Q: An arginine on a helix of the ribonuclease VapC, from an Acidobacteriota bacterium, meets two glutamates and a tryptophan of a 63-residue minibinder. These are the starting sequences.

Target: MTHLLDVNFLVALFDPRHVNHAGAHHWFGTSCSSDWATCSITEAGCIRVLSNPAYPTVSATPDEVLRRLARFCASGGHSFWPDAVSLRDSLGDEAMRRLQGHNQVTDFHLAALASHHGGCLVTFDGRLQRSLAGTRLGPTVILVE

Binder: MSELEKELEKLLDEDVDEVVKKNYRKMFKFAKESGNEEAEKNVLIAAKEELEWVKKQEEKKKK

Co-folded model of the target and the binder:
């Protein structure tokens, strides 16, 4: 089963000072380093987050973050997933009703994309897992513990 | 031990979290078992970048 890493997981994986850096590396090495994915949303998202001047732990330019991402992708086990879903018709009725927080929109999209590709979405966000529990997308979300 | 593996272990002898070291070793092992020399090189570069990013943070704090 291929693991789509969400934006915050990638941020944790790349930034040595992130509070979840060790946890992301542990989970990556034990669970998915031979079969993991990115998509245009997660790649662009992690670059924007880590290169934001307000980012607290490290200062990096967009091209520096892109290089770090490219190194991990080229280190094996990686697939790129084309964005093949639309939120308008990929959530199902229950997940659509659960989409209430403006900050969960991308995560619901990523869960739908992972379901489309027959894989899973990996996240640190227990609230996302709870929001989708009991919906069609619930089994797609894997919480890093 | 190959030259790339020796270089990796030398870099990981720095002050890096043991869990993070273990992951880079697993990534390298996977690349090596796949026969993918390019992936082996990229694991090494990723590990080097780990240390470089620690230094970026330290330099930022000094300014």
């Amino acid at each position: 089963m291929t693991h789509l890493l969400d934006v915050n997981f990638l941020v944790a994986l790349f930034d040595p000072r992130h509070v979840n850096h060790a946890g992301a590396h542990h989970w990556f090495g034990t669970s998915c380093s031979s079969d993991w994915a990115t998509c245009s949303i997660t790649e662009a998202g992690c670059i924007r987050v880590l290169s934001n001047p307000a980012y607290p732990t490290v200062s990096a330019t967009p091209d520096e973050v892109l290089r770090r991402l490219a190194r991990f992708c080229a280190s094996g086990g990686h697939s790129f997933w084309p964005d093949a879903v639309s939120l308008r018709d990929s959530l199902g009725d229950e997940a659509m009703r659960r989409l209430q927080g403006h900050n969960q929109v991308t995560d619901f999209h990523l869960a739908a994309l992972a379901s489309h590709h027959g894989g899973c979405l990996v996240t640190f966000d227990g609230r996302l897992q709870r929001s989708l529990a009991g919906t069609r997308l619930g089994p797609t979300v894997i919480l890093v513990e | 031990m190959s030259e790339l593996e020796k270089e990796l272990e030398k870099l990981l002898d720095e002050d890096v979290d043991e869990v993070v070291k273990k992951n880079y070793r697993k990534m390298f092992k996977f690349a090596k078992e796949s026969g993918n020399e390019e992936a082996e090189k990229n694991v090494l570069i990723a590990a080097k970048e780990e240390l470089e990013w620690v230094k970026k943070q330290e330099e930022k704090k000094k300014k």

Where does the binder sit?

A: Its second helix lies against the target's His25 and Phe28. Its third runs past the target's Phe72, Arg71 and that arginine, Arg68, to the loops holding Pro16 and Val58. Every structure and binding effect here is computed, not measured.

Q: Taking this binder as the parent sequence, is editing Glu49 to Asp and Lys60 to Arg deleterious to binding?

A: No, it is predicted to be neutral, so the parent stays. Both edits lie in the third helix and conserve charge. Asp49 keeps the salt bridges to target Arg68 and Arg71. Arg60 trades a backbone hydrogen bond with target Tyr55 for one with Ser59, and pairs with Glu64, to no net benefit.

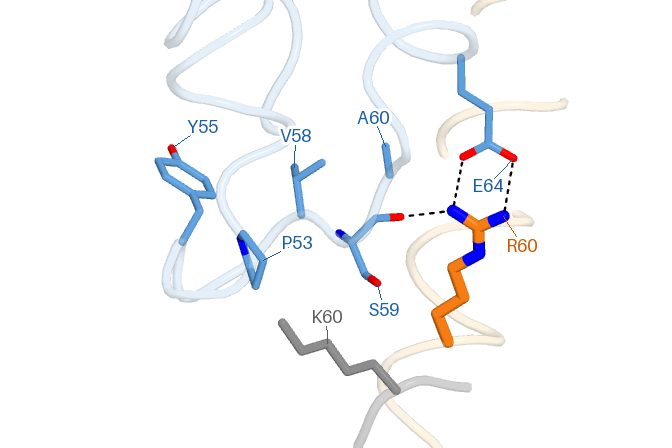
Lys60 to Arg near target Tyr55, Ser59 and Glu64, with the old side chain gray, the new one orange and target residues blue. The close-ups each come from a single predicted structure, whose polar contacts are dashed; the text goes by what most predictions agree on, which may be fewer bonds.

Q: Does Glu58 to Asn tend to improve or spoil binding?

A: It seems to do neither in the prediction. Both side chains only graze target Arg17, so there is probably little to lose.

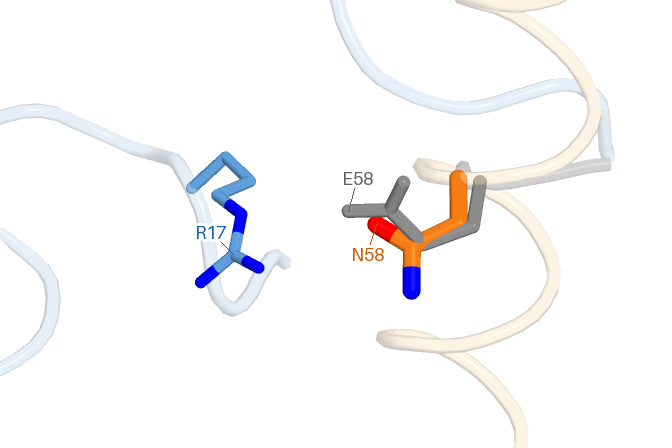
Glu58 to Asn beside target Arg17.

Q: Does Met27 to His give better affinity than the parent sequence has?

A: No, far poorer predicted affinity. Met27, on the second helix, rests against target Phe28 and Phe72, and with histidine no reliable bound arrangement emerges. A flexible, nonpolar chain presumably suits those aromatic rings better than a rigid, polar ring does.

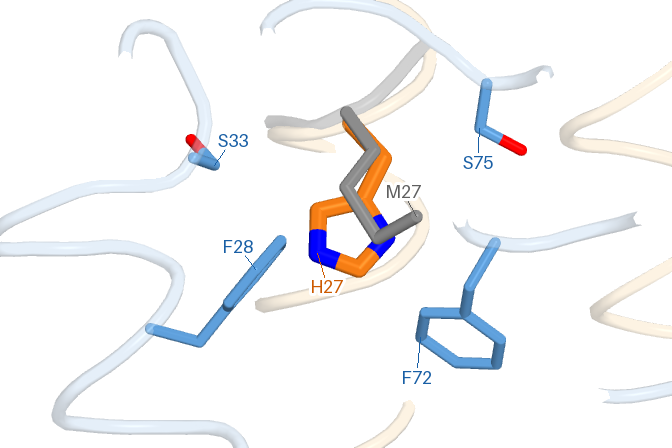
Met27 to His, overlaid on the parent's pose, with target Phe28 and Phe72.

Q: Does the Ile45 to Asn candidate bind more tightly or more loosely?

A: Much more loosely, as modelled. Ile45, on the third helix, leans on target Arg71, which asparagine hardly reaches. The binder's Tyr24 also loses contact with target His25 and Phe72. Arginine has a nonpolar stem, and a hydrophobic neighbor probably covers it better than a short amide can.

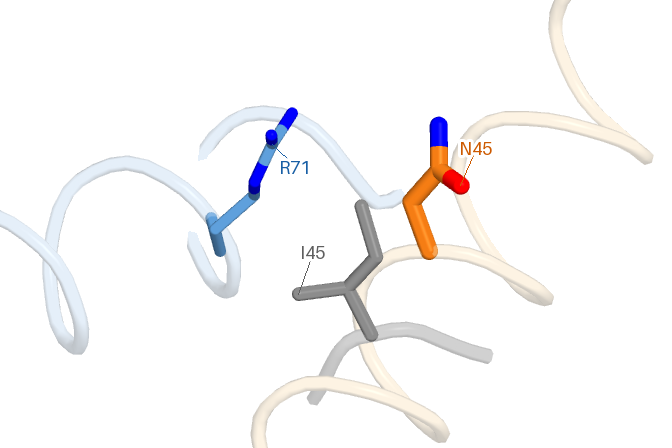
Ile45 to Asn beside target Arg71.

Q: True or false: Asn23 to Val with Glu50 to Val would favor binding.

A: False; the pair is predicted to disfavor it heavily. The binder's Asn23 hydrogen-bonds to target His25 and the Gly29 backbone, while its Glu50 hydrogen-bonds to target His21 and pairs with Arg68. Valine side chains can do none of this, and the candidate finds no dependable pose. Either edit, or both, could be responsible.

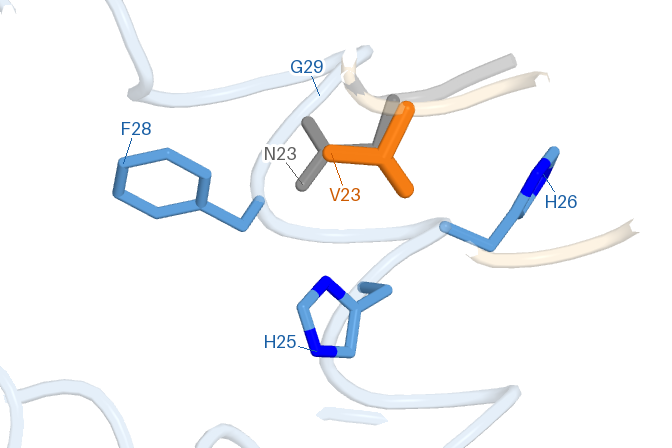
Asn23 to Val near target His25 and Gly29.

Q: Does Glu49 to Asp with Val54 to Ala disrupt association?

A: No, predicted association is promoted, and this candidate becomes the parent sequence. Asp49 still lies against target Arg68 but keeps a salt bridge only to Arg71. Ala54 touches target Pro16, as valine did, and the binder's Gln57 gains a hydrogen bond to target Asp15. Smaller side chains may let the third helix settle closer. Asp49 brought no gain alongside Arg60, which hints at Ala54, but neither edit appears alone.

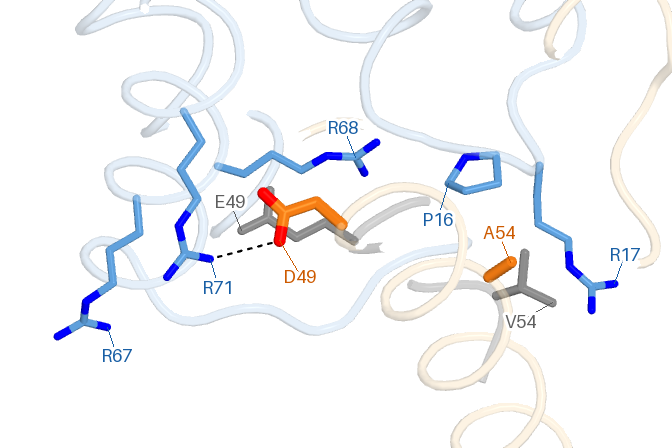
Glu49 to Asp and Val54 to Ala, with target Pro16, Arg68 and Arg71.

Q: Is Gln57 to Leu deleterious?

A: No, it is computed to be advantageous, and the parent sequence now carries Leu57 too. Near the end of the third helix, leucine gives up the hydrogen bond to target Asp15 but keeps the contacts with Pro16, Arg17, Thr57 and Val58. This partly nonpolar patch may be a poor place for glutamine's amide, though the contacts alone do not explain the gain.

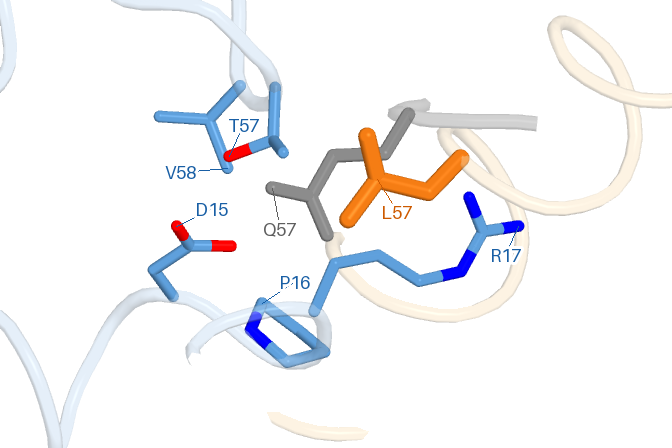
Gln57 to Leu among target Asp15, Pro16, Arg17, Thr57 and Val58.

Q: Does Ala39 to Val with Leu57 to Tyr tend to improve or spoil binding?

A: Neither, by prediction, so Ala39 and Leu57 stay. Val39 settles against target Ser75, which alanine only brushed. Tyr57 keeps target Arg17 and Thr57 but loses Pro16 and Val58. The effects may be small, or may cancel.

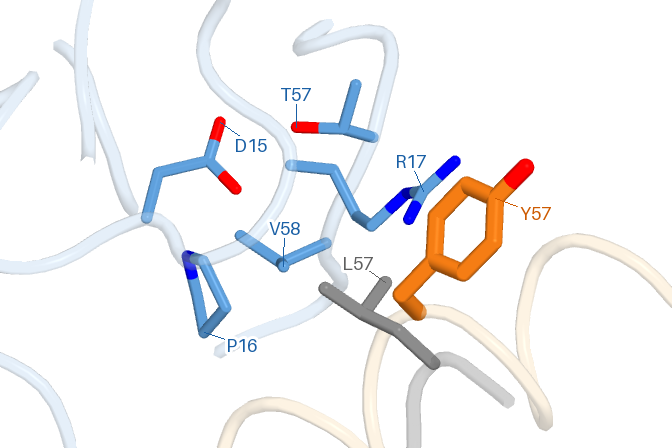
Leu57 to Tyr near target Pro16, Arg17, Thr57 and Val58.

Q: Does Ile45 to Met give better affinity?

A: No, about equal predicted affinity. Methionine lies along target Arg71 as isoleucine does. Set beside the asparagine result, this suggests that nonpolar bulk matters here more than exact shape.

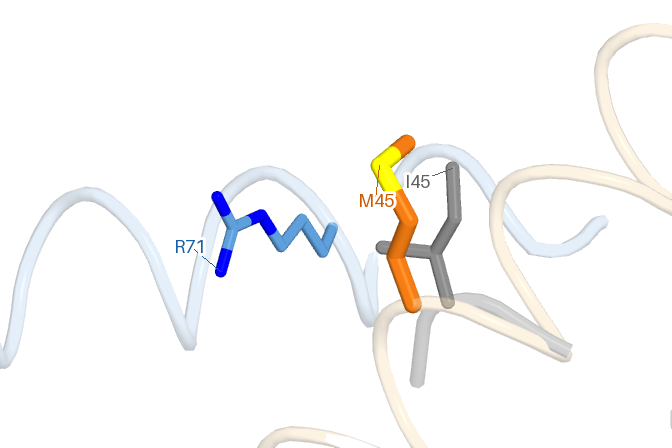
Ile45 to Met beside target Arg71.

Q: With Ala39 to Asn and Lys60 to Gln, is binding tighter or looser?

A: Neither; it is expected to bind about as well. Asn39, like alanine, only skims target Ala74, Ser75 and Gly76. Gln60 drops lysine's hydrogen bond to the target's Thr57 backbone, so that bond appears dispensable.

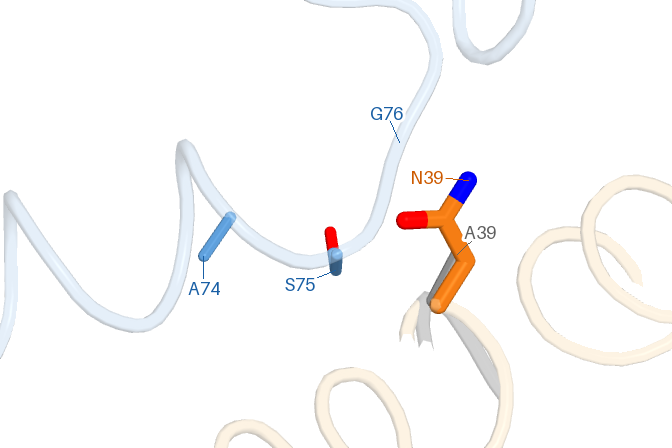
Ala39 to Asn near target Ala74, Ser75 and Gly76.

Q: True or false: Val19 to Ile with Ile45 to Leu would favor binding.

A: False; predicted binding is essentially unaffected. Ile19, on the second helix, keeps valine's contacts with target Ala22 and His26, and Leu45 still covers target Arg71. Both edits exchange similar hydrophobic side chains, which probably explains the tolerance.

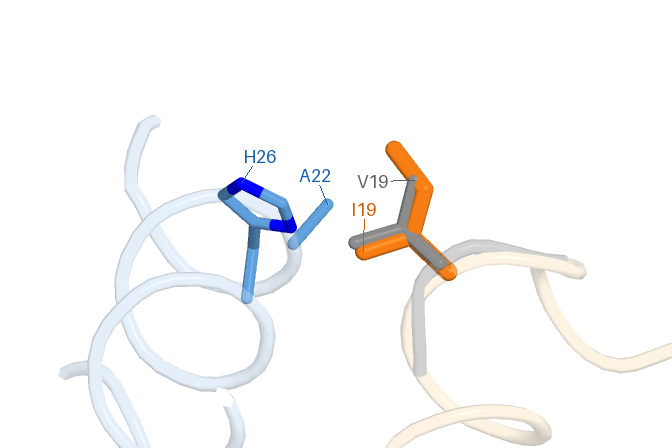
Val19 to Ile against target Ala22 and His26.

Q: On the present parent sequence, does Glu58 to Asn disrupt association?

A: No, modelled association is unaffected. In this parent Glu58 forms a salt bridge with target Arg17, and asparagine substitutes a hydrogen bond. The charge seems optional, perhaps because ion pairs exposed to water often contribute little.

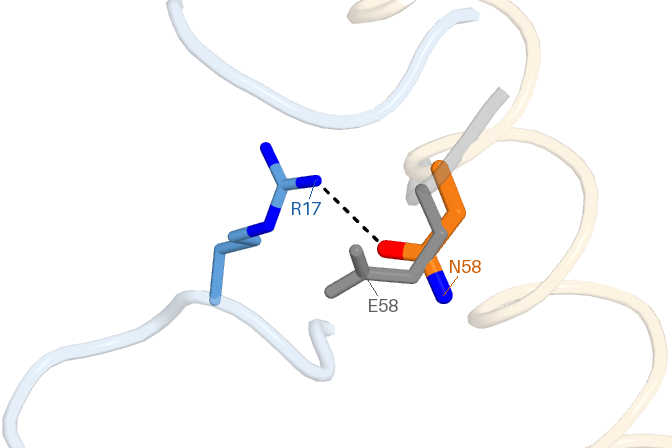
Glu58 to Asn with target Arg17.

Q: Is Tyr24 to Phe with Glu58 to Asp deleterious?

A: No, the prediction is neutral. Phe24 keeps the ring against target His25, suggesting that the hydroxyl is unnecessary, and the shorter Asp58 still pairs with target Arg17.

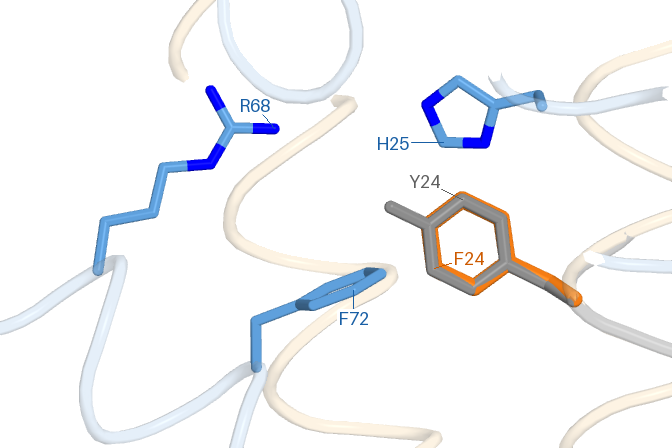
Tyr24 to Phe near target His25, Arg68 and Phe72.

Q: Does Leu57 to Gly tend to improve or spoil binding?

A: It seems to do neither, computationally, and Leu57 stays. Glycine loses target Pro16 and scarcely meets Arg17, Thr57 or Val58, while the binder's Lys56 picks up target Val58 and Glu64. That may compensate, but leucine's packing looks inessential. Its earlier gain may owe more to removing glutamine.

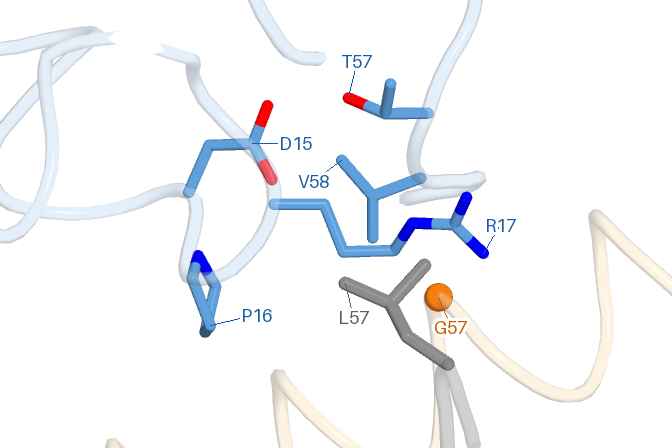
Leu57 to Gly near target Pro16, Arg17, Thr57 and Val58.

Q: Does Val20 to Leu with Lys60 to Gln give better affinity?

A: No, computed affinity is about equal. Leu20 keeps target His25 and also reaches His21, while Gln60 has no lasting target contact. The extra reach brings no evident benefit in this pairing.

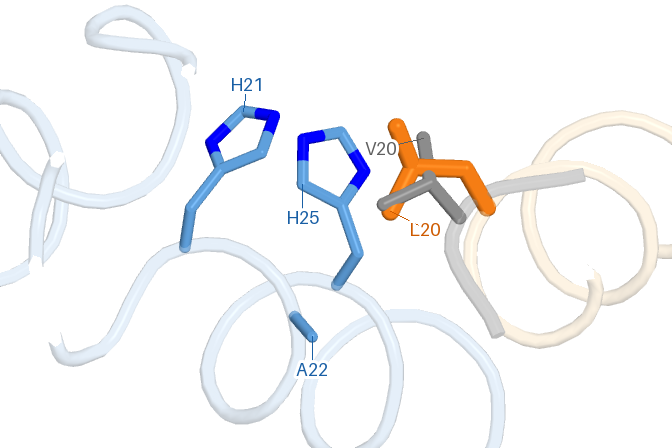
Val20 to Leu near target His21, Ala22 and His25.

Q: Does Ala39 to Val with Ala46 to Lys bind more tightly or more loosely?

A: Far more loosely, in the prediction. Ala46 sits against target Phe72, and the edited binder has no credible docked position. Val39 was tolerated alongside Tyr57, so Lys46 is the likelier cause. A long, positive side chain would probably crowd that ring and be repelled by target Arg68 and Arg71.

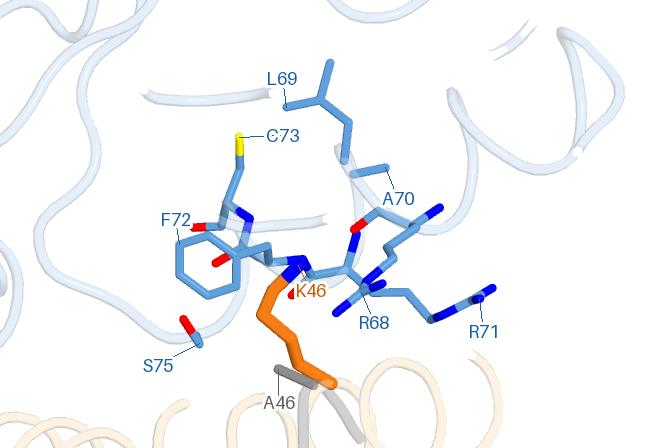
Ala46 to Lys, overlaid on the parent's pose, with target Arg68, Arg71 and Phe72.

Q: Which design is best overall?

A: The one carrying Glu49 to Asp, Val54 to Ala and Gln57 to Leu. It is predicted to bind better than the starting binder, with a confidently modelled interface.

Its sequence is: MSELEKELEKLLDEDVDEVVKKNYRKMFKFAKESGNEEAEKNVLIAAKDELEWAKKLEEKKKK

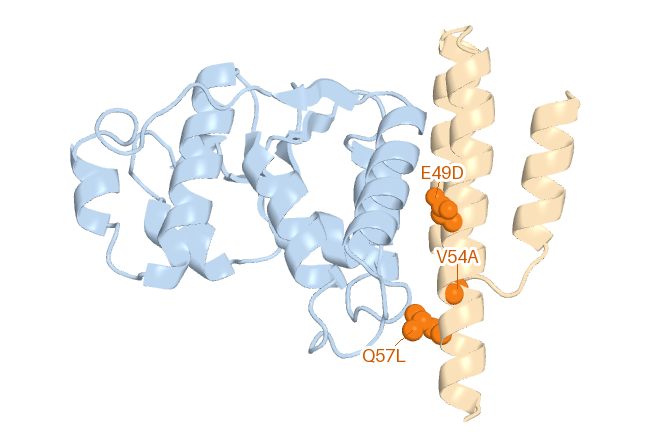
The final complex, with the target pale blue, the binder pale orange and the side chains that differ from the start as orange spheres.

Q: What does this target want from a binder?

A: The predictions favor nonpolar contact at the center: Met27 against target Phe28 and Phe72, probably a small residue at 46, and Ile, Leu or Met at 45 along target Arg71. They favor keeping Asn23 and Glu50, judged only together, as partners for the target's histidines and Arg68. An acid at 49 faces the target's arginines throughout, and Asp49 with Ala54 is preferred. Trp53 spans target Pro16, Val58, Val65 and Arg68, but is never edited.

Binder position 57 does better with leucine than glutamine, yet also accepts glycine or, alongside Val39, tyrosine. Positions 19, 20 and 24 tolerate similar hydrophobic side chains, and 39, 58 and 60 appear permissive. The predictions argue against histidine at 27, asparagine at 45, valines at both 23 and 50, and most likely lysine at 46.